Side-chain replacements in a minibinder against a bacterial DUF5655 domain-containing protein

The site on this bacterial DUF5655 domain-containing protein posed a problem of mixed chemistry. Its largely helical surface placed aromatic and aliphatic groups beside acidic and basic ones, so a binder had to cover nonpolar patches while accommodating nearby charges. All complex structures and binding outcomes described here were computed, not measured.

Target sequence: MALQDQYLETMIQNMPDKTGKSLEEWFSVLAQSNLSKHGELMKILKADHGVTHGFANTIVHLFRQKSEPQEEDPISAQYGGAKAALFPIYETIISIVQKYGDDVEIAPKKAYVSLRRSKQFALVQPSTKSRVDLGISLKGQAGEGKLEAAKNPAGMVSHNIKLMSVDDIDEEVEKWLQLAYDNA

Starting binder, 90 residues: SLADLHRMTPEEARAEVARQFQEFQEHRLRLHERIEARAEARVPGMSPEERERHRRQKEKRFQHFVQSLFRYGRLLQNELQEVLAERAAQ

The binder began with two helices against the target. Its Phe24, Ser68, Arg71, Tyr72 and Leu75 gathered around target Phe87, while its His27, Arg28, Leu31 and Ile35 followed the target helix from Glu91 to Lys99.

Round 1 introduced Phe21Asn/His27Asp into the first helix, and the modelled interaction got weaker. Binder Phe21 had rested on target Gln32, whereas asparagine only grazed that area. Asp27 lost the histidine's hydrogen bond to target Thr92 and found no steady partner. The binder also shifted, breaking the salt bridge from its Arg28 to target Glu91. Either shorter side chain may have lacked the necessary reach. The starting design remained the running best.

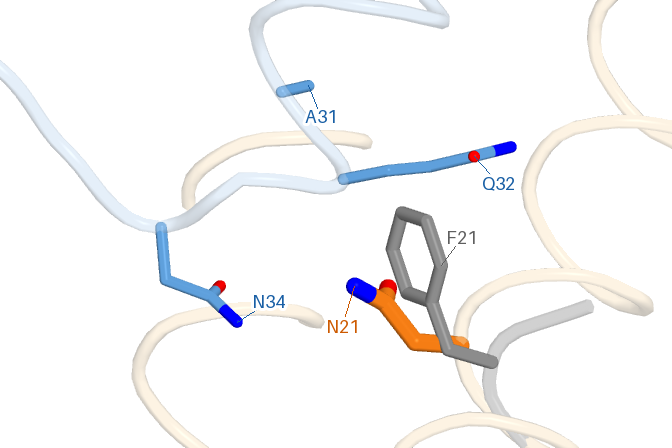
Phe21Asn near target Ala31, Gln32 and Asn34, with the old side chain gray, the new one orange and target residues blue. The close-ups each come from a single predicted structure, whose polar contacts are dashed; the text follows the consensus of the predictions, so the two can differ.

In round 2, Phe70Asn/Glu79Asp in the second helix weakened the modelled interaction. Binder Phe70 had packed against target Ala31 and Phe63, but asparagine merely brushed target Leu8 and His61. Asp79 kept the contact with target Gly81. Lost nonpolar packing was a plausible cause, although the shorter acid could also have contributed. Neither replacement was kept.

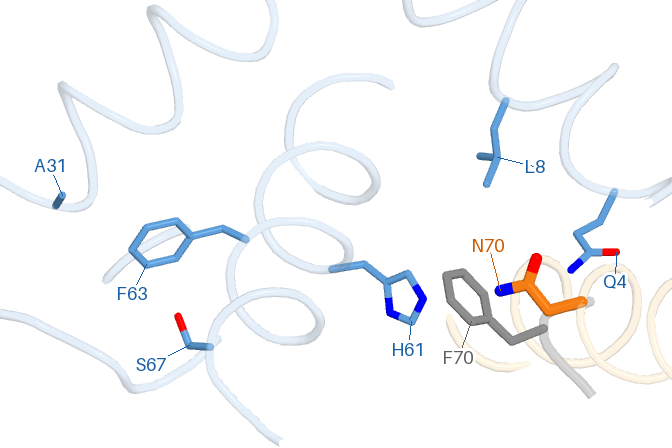
Phe70Asn with target Leu8, Ala31, His61 and Phe63.

Round 3 tested Ser68Tyr/Tyr72Phe, also in the second helix. The modelled interaction became much weaker. Binder Tyr68 retained target Phe87 and Glu91 and reached Ile94, while Phe72 still lay against target Phe87 and Pro88. However, the binder moved, and its Phe24 lost contact with target Phe87. A large ring in place of serine may have crowded this cluster, though removal of the Tyr72 hydroxyl could not be excluded as a cause. The pair was dropped.

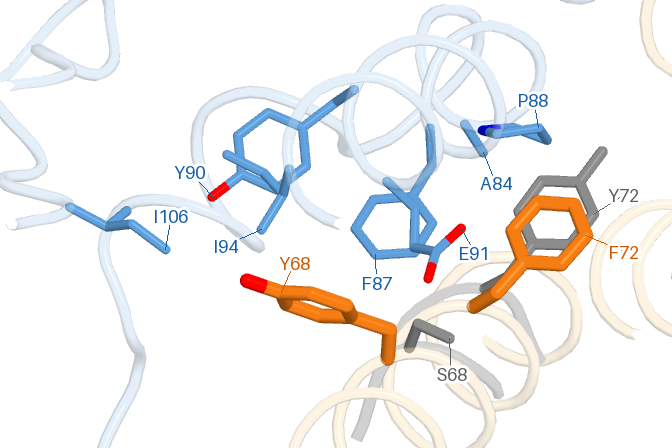
Ser68Tyr/Tyr72Phe with target Phe87, Pro88, Glu91 and Ile94.

With Arg53Phe/Leu75Phe in round 4, the modelled interaction got far weaker, and the binder could no longer be placed reliably. On the second helix, Arg53 had only skimmed target Asp102, whereas Leu75 had nestled against target Ser76, Tyr79 and Phe87. A rigid ring might have fitted poorly into the leucine's space, but there were no dependable new contacts to test that idea. The running best stood.

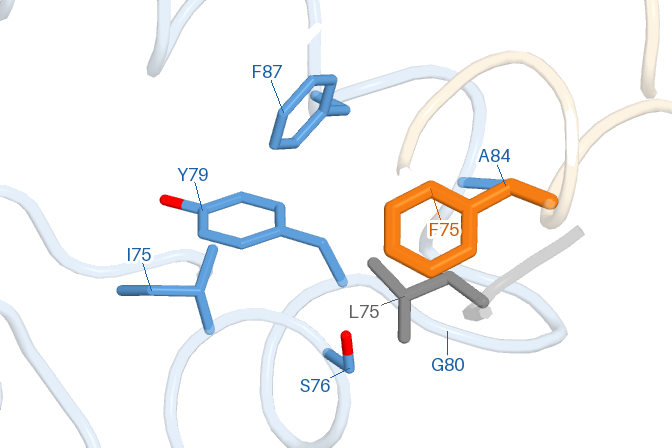
Leu75Phe with target Ser76, Tyr79 and Phe87.

Round 5 placed Glu59Tyr/Phe62Tyr in the second helix and greatly weakened the modelled interaction. Binder Glu59 had formed a salt bridge with target Lys66, and Phe62 had leaned on target Glu24 and Phe27. The replacements removed a charge and added a hydroxyl to a packed ring, either of which could have been costly. The variant's position was too uncertain to say more, and it was discarded.

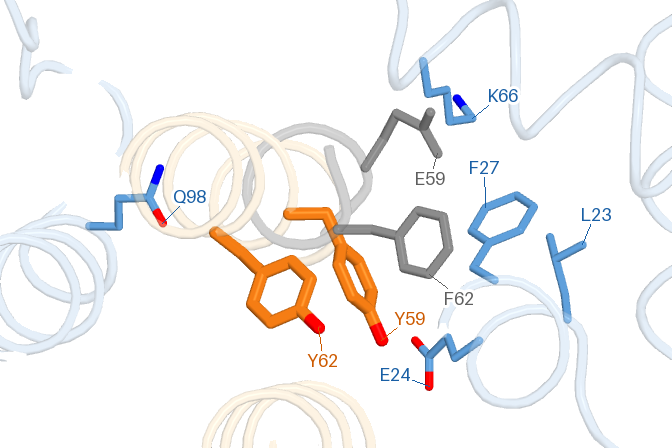
Glu59Tyr/Phe62Tyr laid onto the earlier design's pose, with target Glu24, Phe27 and Lys66.

Ile35Phe/Phe70Trp, in round 6, left the modelled interaction about the same. On the first helix, Phe35 preserved the contacts with target Ser95 and Lys99 and added Ile96. On the second, Trp70 exchanged target Ala31 and Phe63 for Leu8. Both positions seemed to have room for larger hydrophobic groups, but the pair brought no net benefit and was not retained.

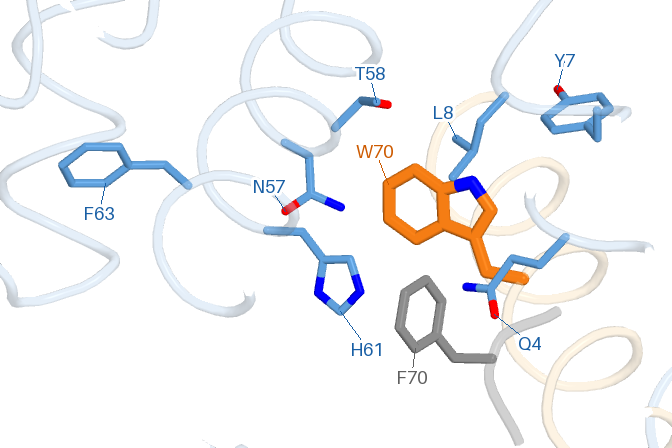
Phe70Trp with target Tyr7, Leu8, His61 and Phe63.

Round 7 combined Ala3Leu/Arg71Met, and the modelled interaction got stronger. In the binder's N-terminal loop, Leu3 lightly touched target Ala82 and Lys129, where alanine had made no consistent contact. On the second helix, Met71 gave up the arginine's salt bridge to target Asp73 but still packed against target Ile75 and Phe87. A flexible, uncharged side chain plausibly suited these nonpolar neighbours, although the gain could not be assigned to either replacement alone. Both entered the running best.

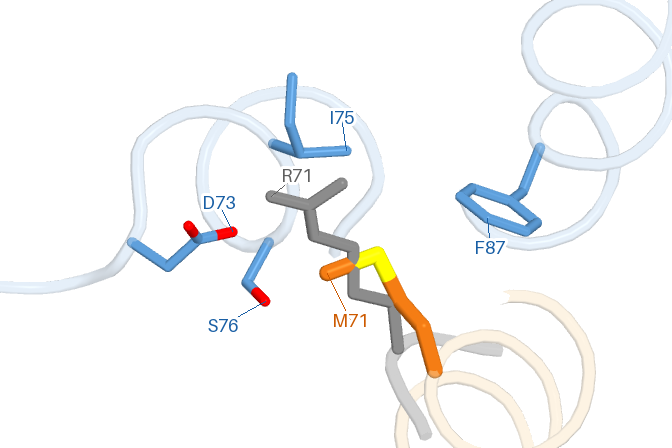
Arg71Met with target Asp73, Ile75 and Phe87.

After Gln57Asn/Phe70Leu in round 8, the modelled interaction was essentially unchanged. Glutamine and asparagine at binder position 57 each hydrogen-bonded to target Asp102. Further along the second helix, Phe70 had no stable partner in the running best, while Leu70 met target Gln4, Tyr7 and Leu8 and made a backbone hydrogen bond with Gln4. The contacts did not explain why this added nothing overall. Neither replacement was carried forward.

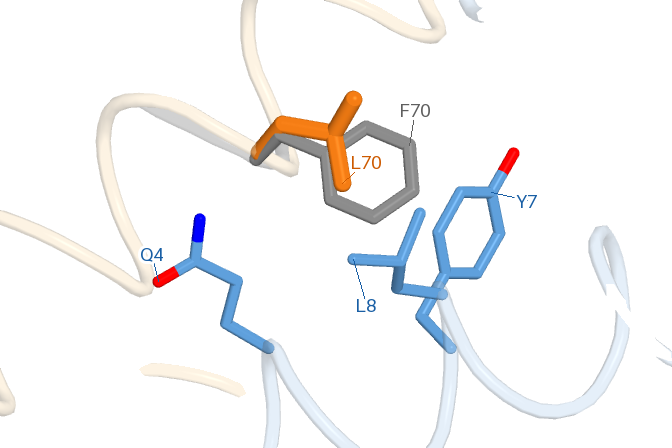
Phe70Leu with target Gln4, Tyr7 and Leu8, the old binder laid onto the new pose.

Round 9 brought Arg28Met/Ala39Leu into the first helix and strengthened the modelled interaction. Binder Met28 packed against target Glu91 in place of the arginine's salt bridge. Leu39 reached target Lys99, which alanine had not, and the binder shifted so that its Ile35 also met that lysine. Glutamate and lysine carry methylene groups beneath their charged tips, and covering these may have been worth more than an ion pair competing with water. The two replacements were not tested separately, and both joined the running best.

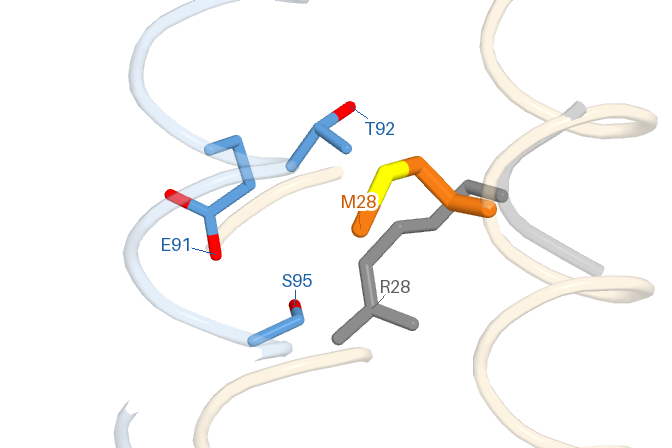
Arg28Met with target Glu91, Thr92 and Ser95.

Round 10 tried Met28Gln/Leu31Ile on the same helix, and the modelled interaction got weaker. Binder Gln28 stayed against target Glu91 and added hydrogen bonds to Thr92 and Ser95. Ile31 kept target Thr92 but lost the leucine's contact with Ser95, and in the altered pose binder Leu39 left target Lys99. The hydrogen bonds may not have repaid the cost of stripping water from an amide, or the beta-branched isoleucine may have fitted less well. Met28 and Leu31 stayed.

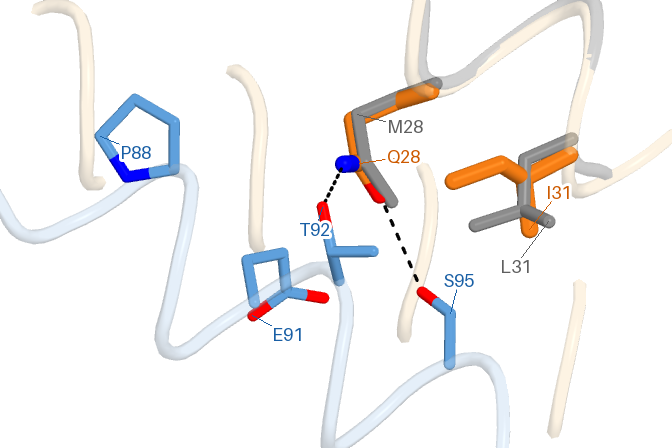
Met28Gln/Leu31Ile with target Glu91, Thr92 and Ser95, the old binder laid onto the new pose.

In round 11, Ile35Leu/Arg74Gln made little difference to the modelled interaction. Binder Leu35 added target Ile96 to the existing Ser95 and Lys99 contacts, as phenylalanine had. On the second helix, Arg74 had lacked a steady partner, and glutamine only brushed target Gln4 and Gln65. The pose moved, and binder Arg38 and Glu59 formed salt bridges with target Glu174 and Lys46, respectively, without evident benefit. The running best was retained.

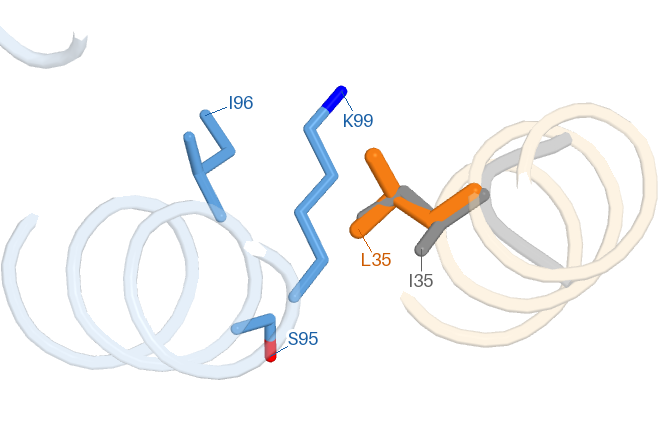
Ile35Leu with target Ser95, Ile96 and Lys99, the old binder laid onto the new pose.

Round 12 made the replacements Leu2Ile/Arg53Lys, and the modelled interaction held roughly steady. In the binder's N-terminal loop, Ile2 kept target Ala85 but lost Ala84. With the binder repositioned, Lys53 packed against target Asp102 and formed a salt bridge that arginine had not. A loss and a gain may have cancelled, or neither may have mattered much. The pair was set aside.

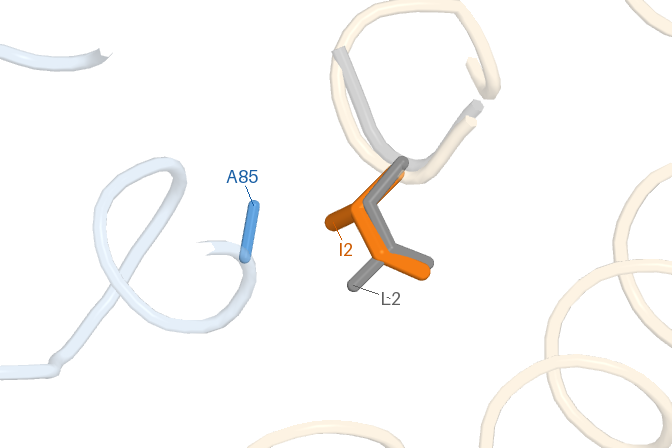
Leu2Ile with target Ala85, the old binder laid onto the new pose.

Ile35Leu/Glu79Met followed in round 13, with no clear change in the modelled interaction. The pose shifted, and binder Leu35 again reached target Ile96. On the second helix, Met79 lay against target Ala82, where glutamate had met Gly81. These small target residues probably offered a long hydrophobic side chain little to bury. Neither replacement was adopted.

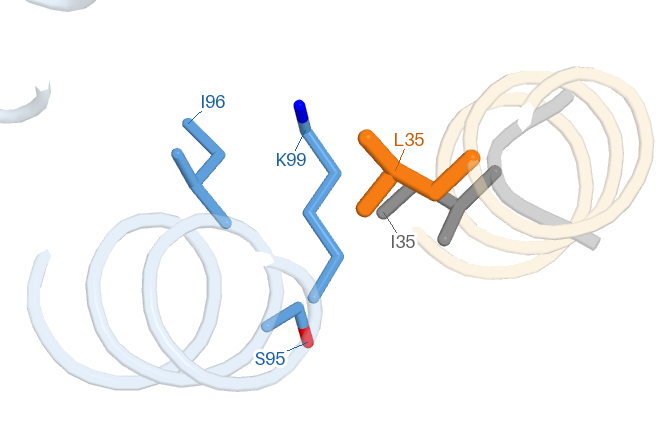
Ile35Leu beside target Ser95, Ile96 and Lys99, with the old binder superimposed on the new pose.

Round 14 applied Arg61Ser/Tyr72Ala to the second helix, and the modelled interaction got much weaker. Binder Arg61 had only grazed target Gln98, and serine made no lasting contact. Tyr72 had spanned target Phe87 and Pro88, whereas alanine touched only Phe87, and the binder shifted. Aromatic rings pack well against proline, so losing that ring seemed the likelier cause, though it was not isolated. The running best stayed as it was.

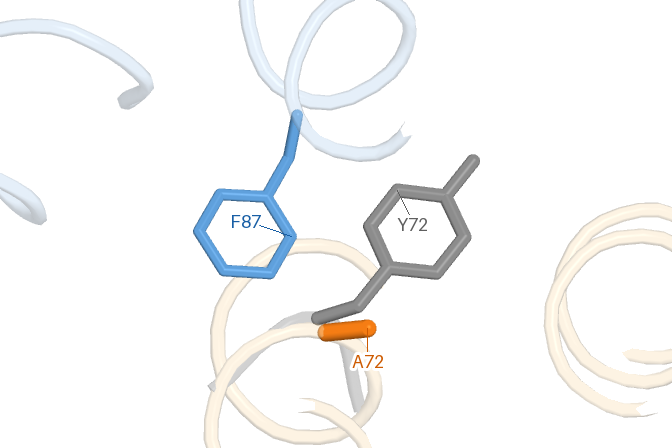
Tyr72Ala with target Phe87, the old binder laid onto the new pose.

In round 15, Arg38Lys/Met71Arg left the modelled interaction at about the same strength. On the first helix, Lys38 still held a positive charge near target Lys99. In a shifted pose, binder Arg71 regained the salt bridge to target Asp73 and maintained the packing against Ile75 and Phe87. This suggested that either long side chain could serve, and cautioned against crediting methionine alone for round 7. The pair was not kept.

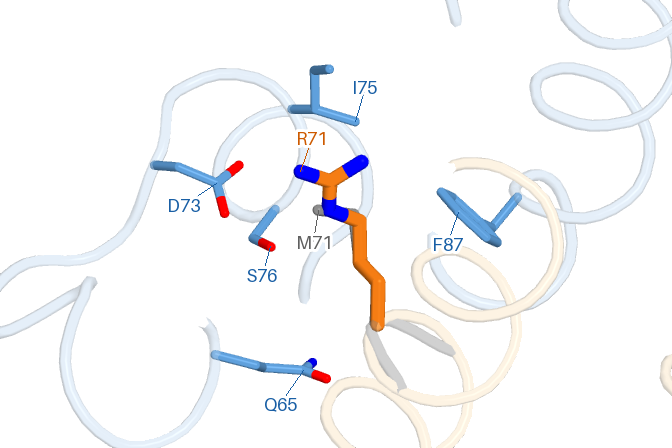
Met71Arg with target Asp73, Ile75 and Phe87, the old binder laid onto the new pose.

The best design overall came from round 9 and carried Ala3Leu/Arg28Met/Ala39Leu/Arg71Met. Its modelled interaction was much stronger than that of the starting design, and its interface was predicted with confidence.

Final binder: SLLDLHRMTPEEARAEVARQFQEFQEHMLRLHERIEARLEARVPGMSPEERERHRRQKEKRFQHFVQSLFMYGRLLQNELQEVLAERAAQ

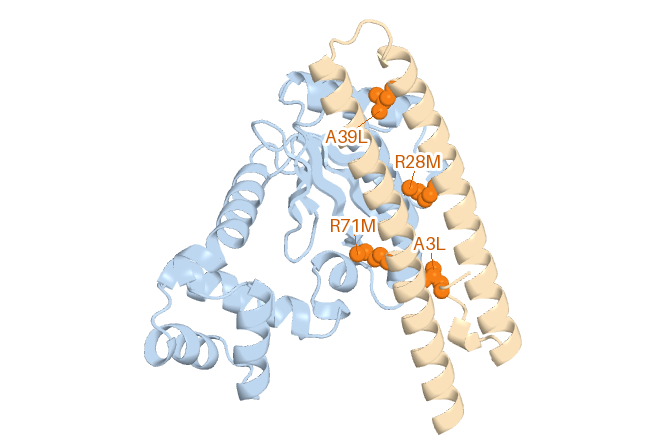
The whole final complex, with the target pale blue, the binder pale orange and side chains that differ from the start as orange spheres.

The predictions favored a binder that enclosed target Phe87 and its neighbours, using aromatic rings at binder positions 24 and 72, leucine at 75 and a long side chain, methionine or arginine, at 71. Along the target helix from Glu91 to Lys99, they favored binder His27 as a hydrogen-bond partner for target Thr92, together with nonpolar packing from Met28, Leu31 and Leu39. Binder His64 and the small Ser68 also met target Glu91. Binder position 35 accepted isoleucine, leucine or phenylalanine, position 70 accepted several hydrophobic side chains, and Leu3 may have helped at the edge.

Because every replacement came in a pair, the warnings remained inferences. The predictions disfavored designs that put bulky rings at binder positions 68 or 75, removed the ring at 72, placed tyrosines at 59 and 62, combined Gln28 with Ile31, or used short polar residues at 21, 27 or 70. Extra salt bridges and hydrogen bonds brought no reliable gain. The best predicted binding came from preserving the packing around target Phe87 and extending nonpolar contact along the target helix toward Lys99.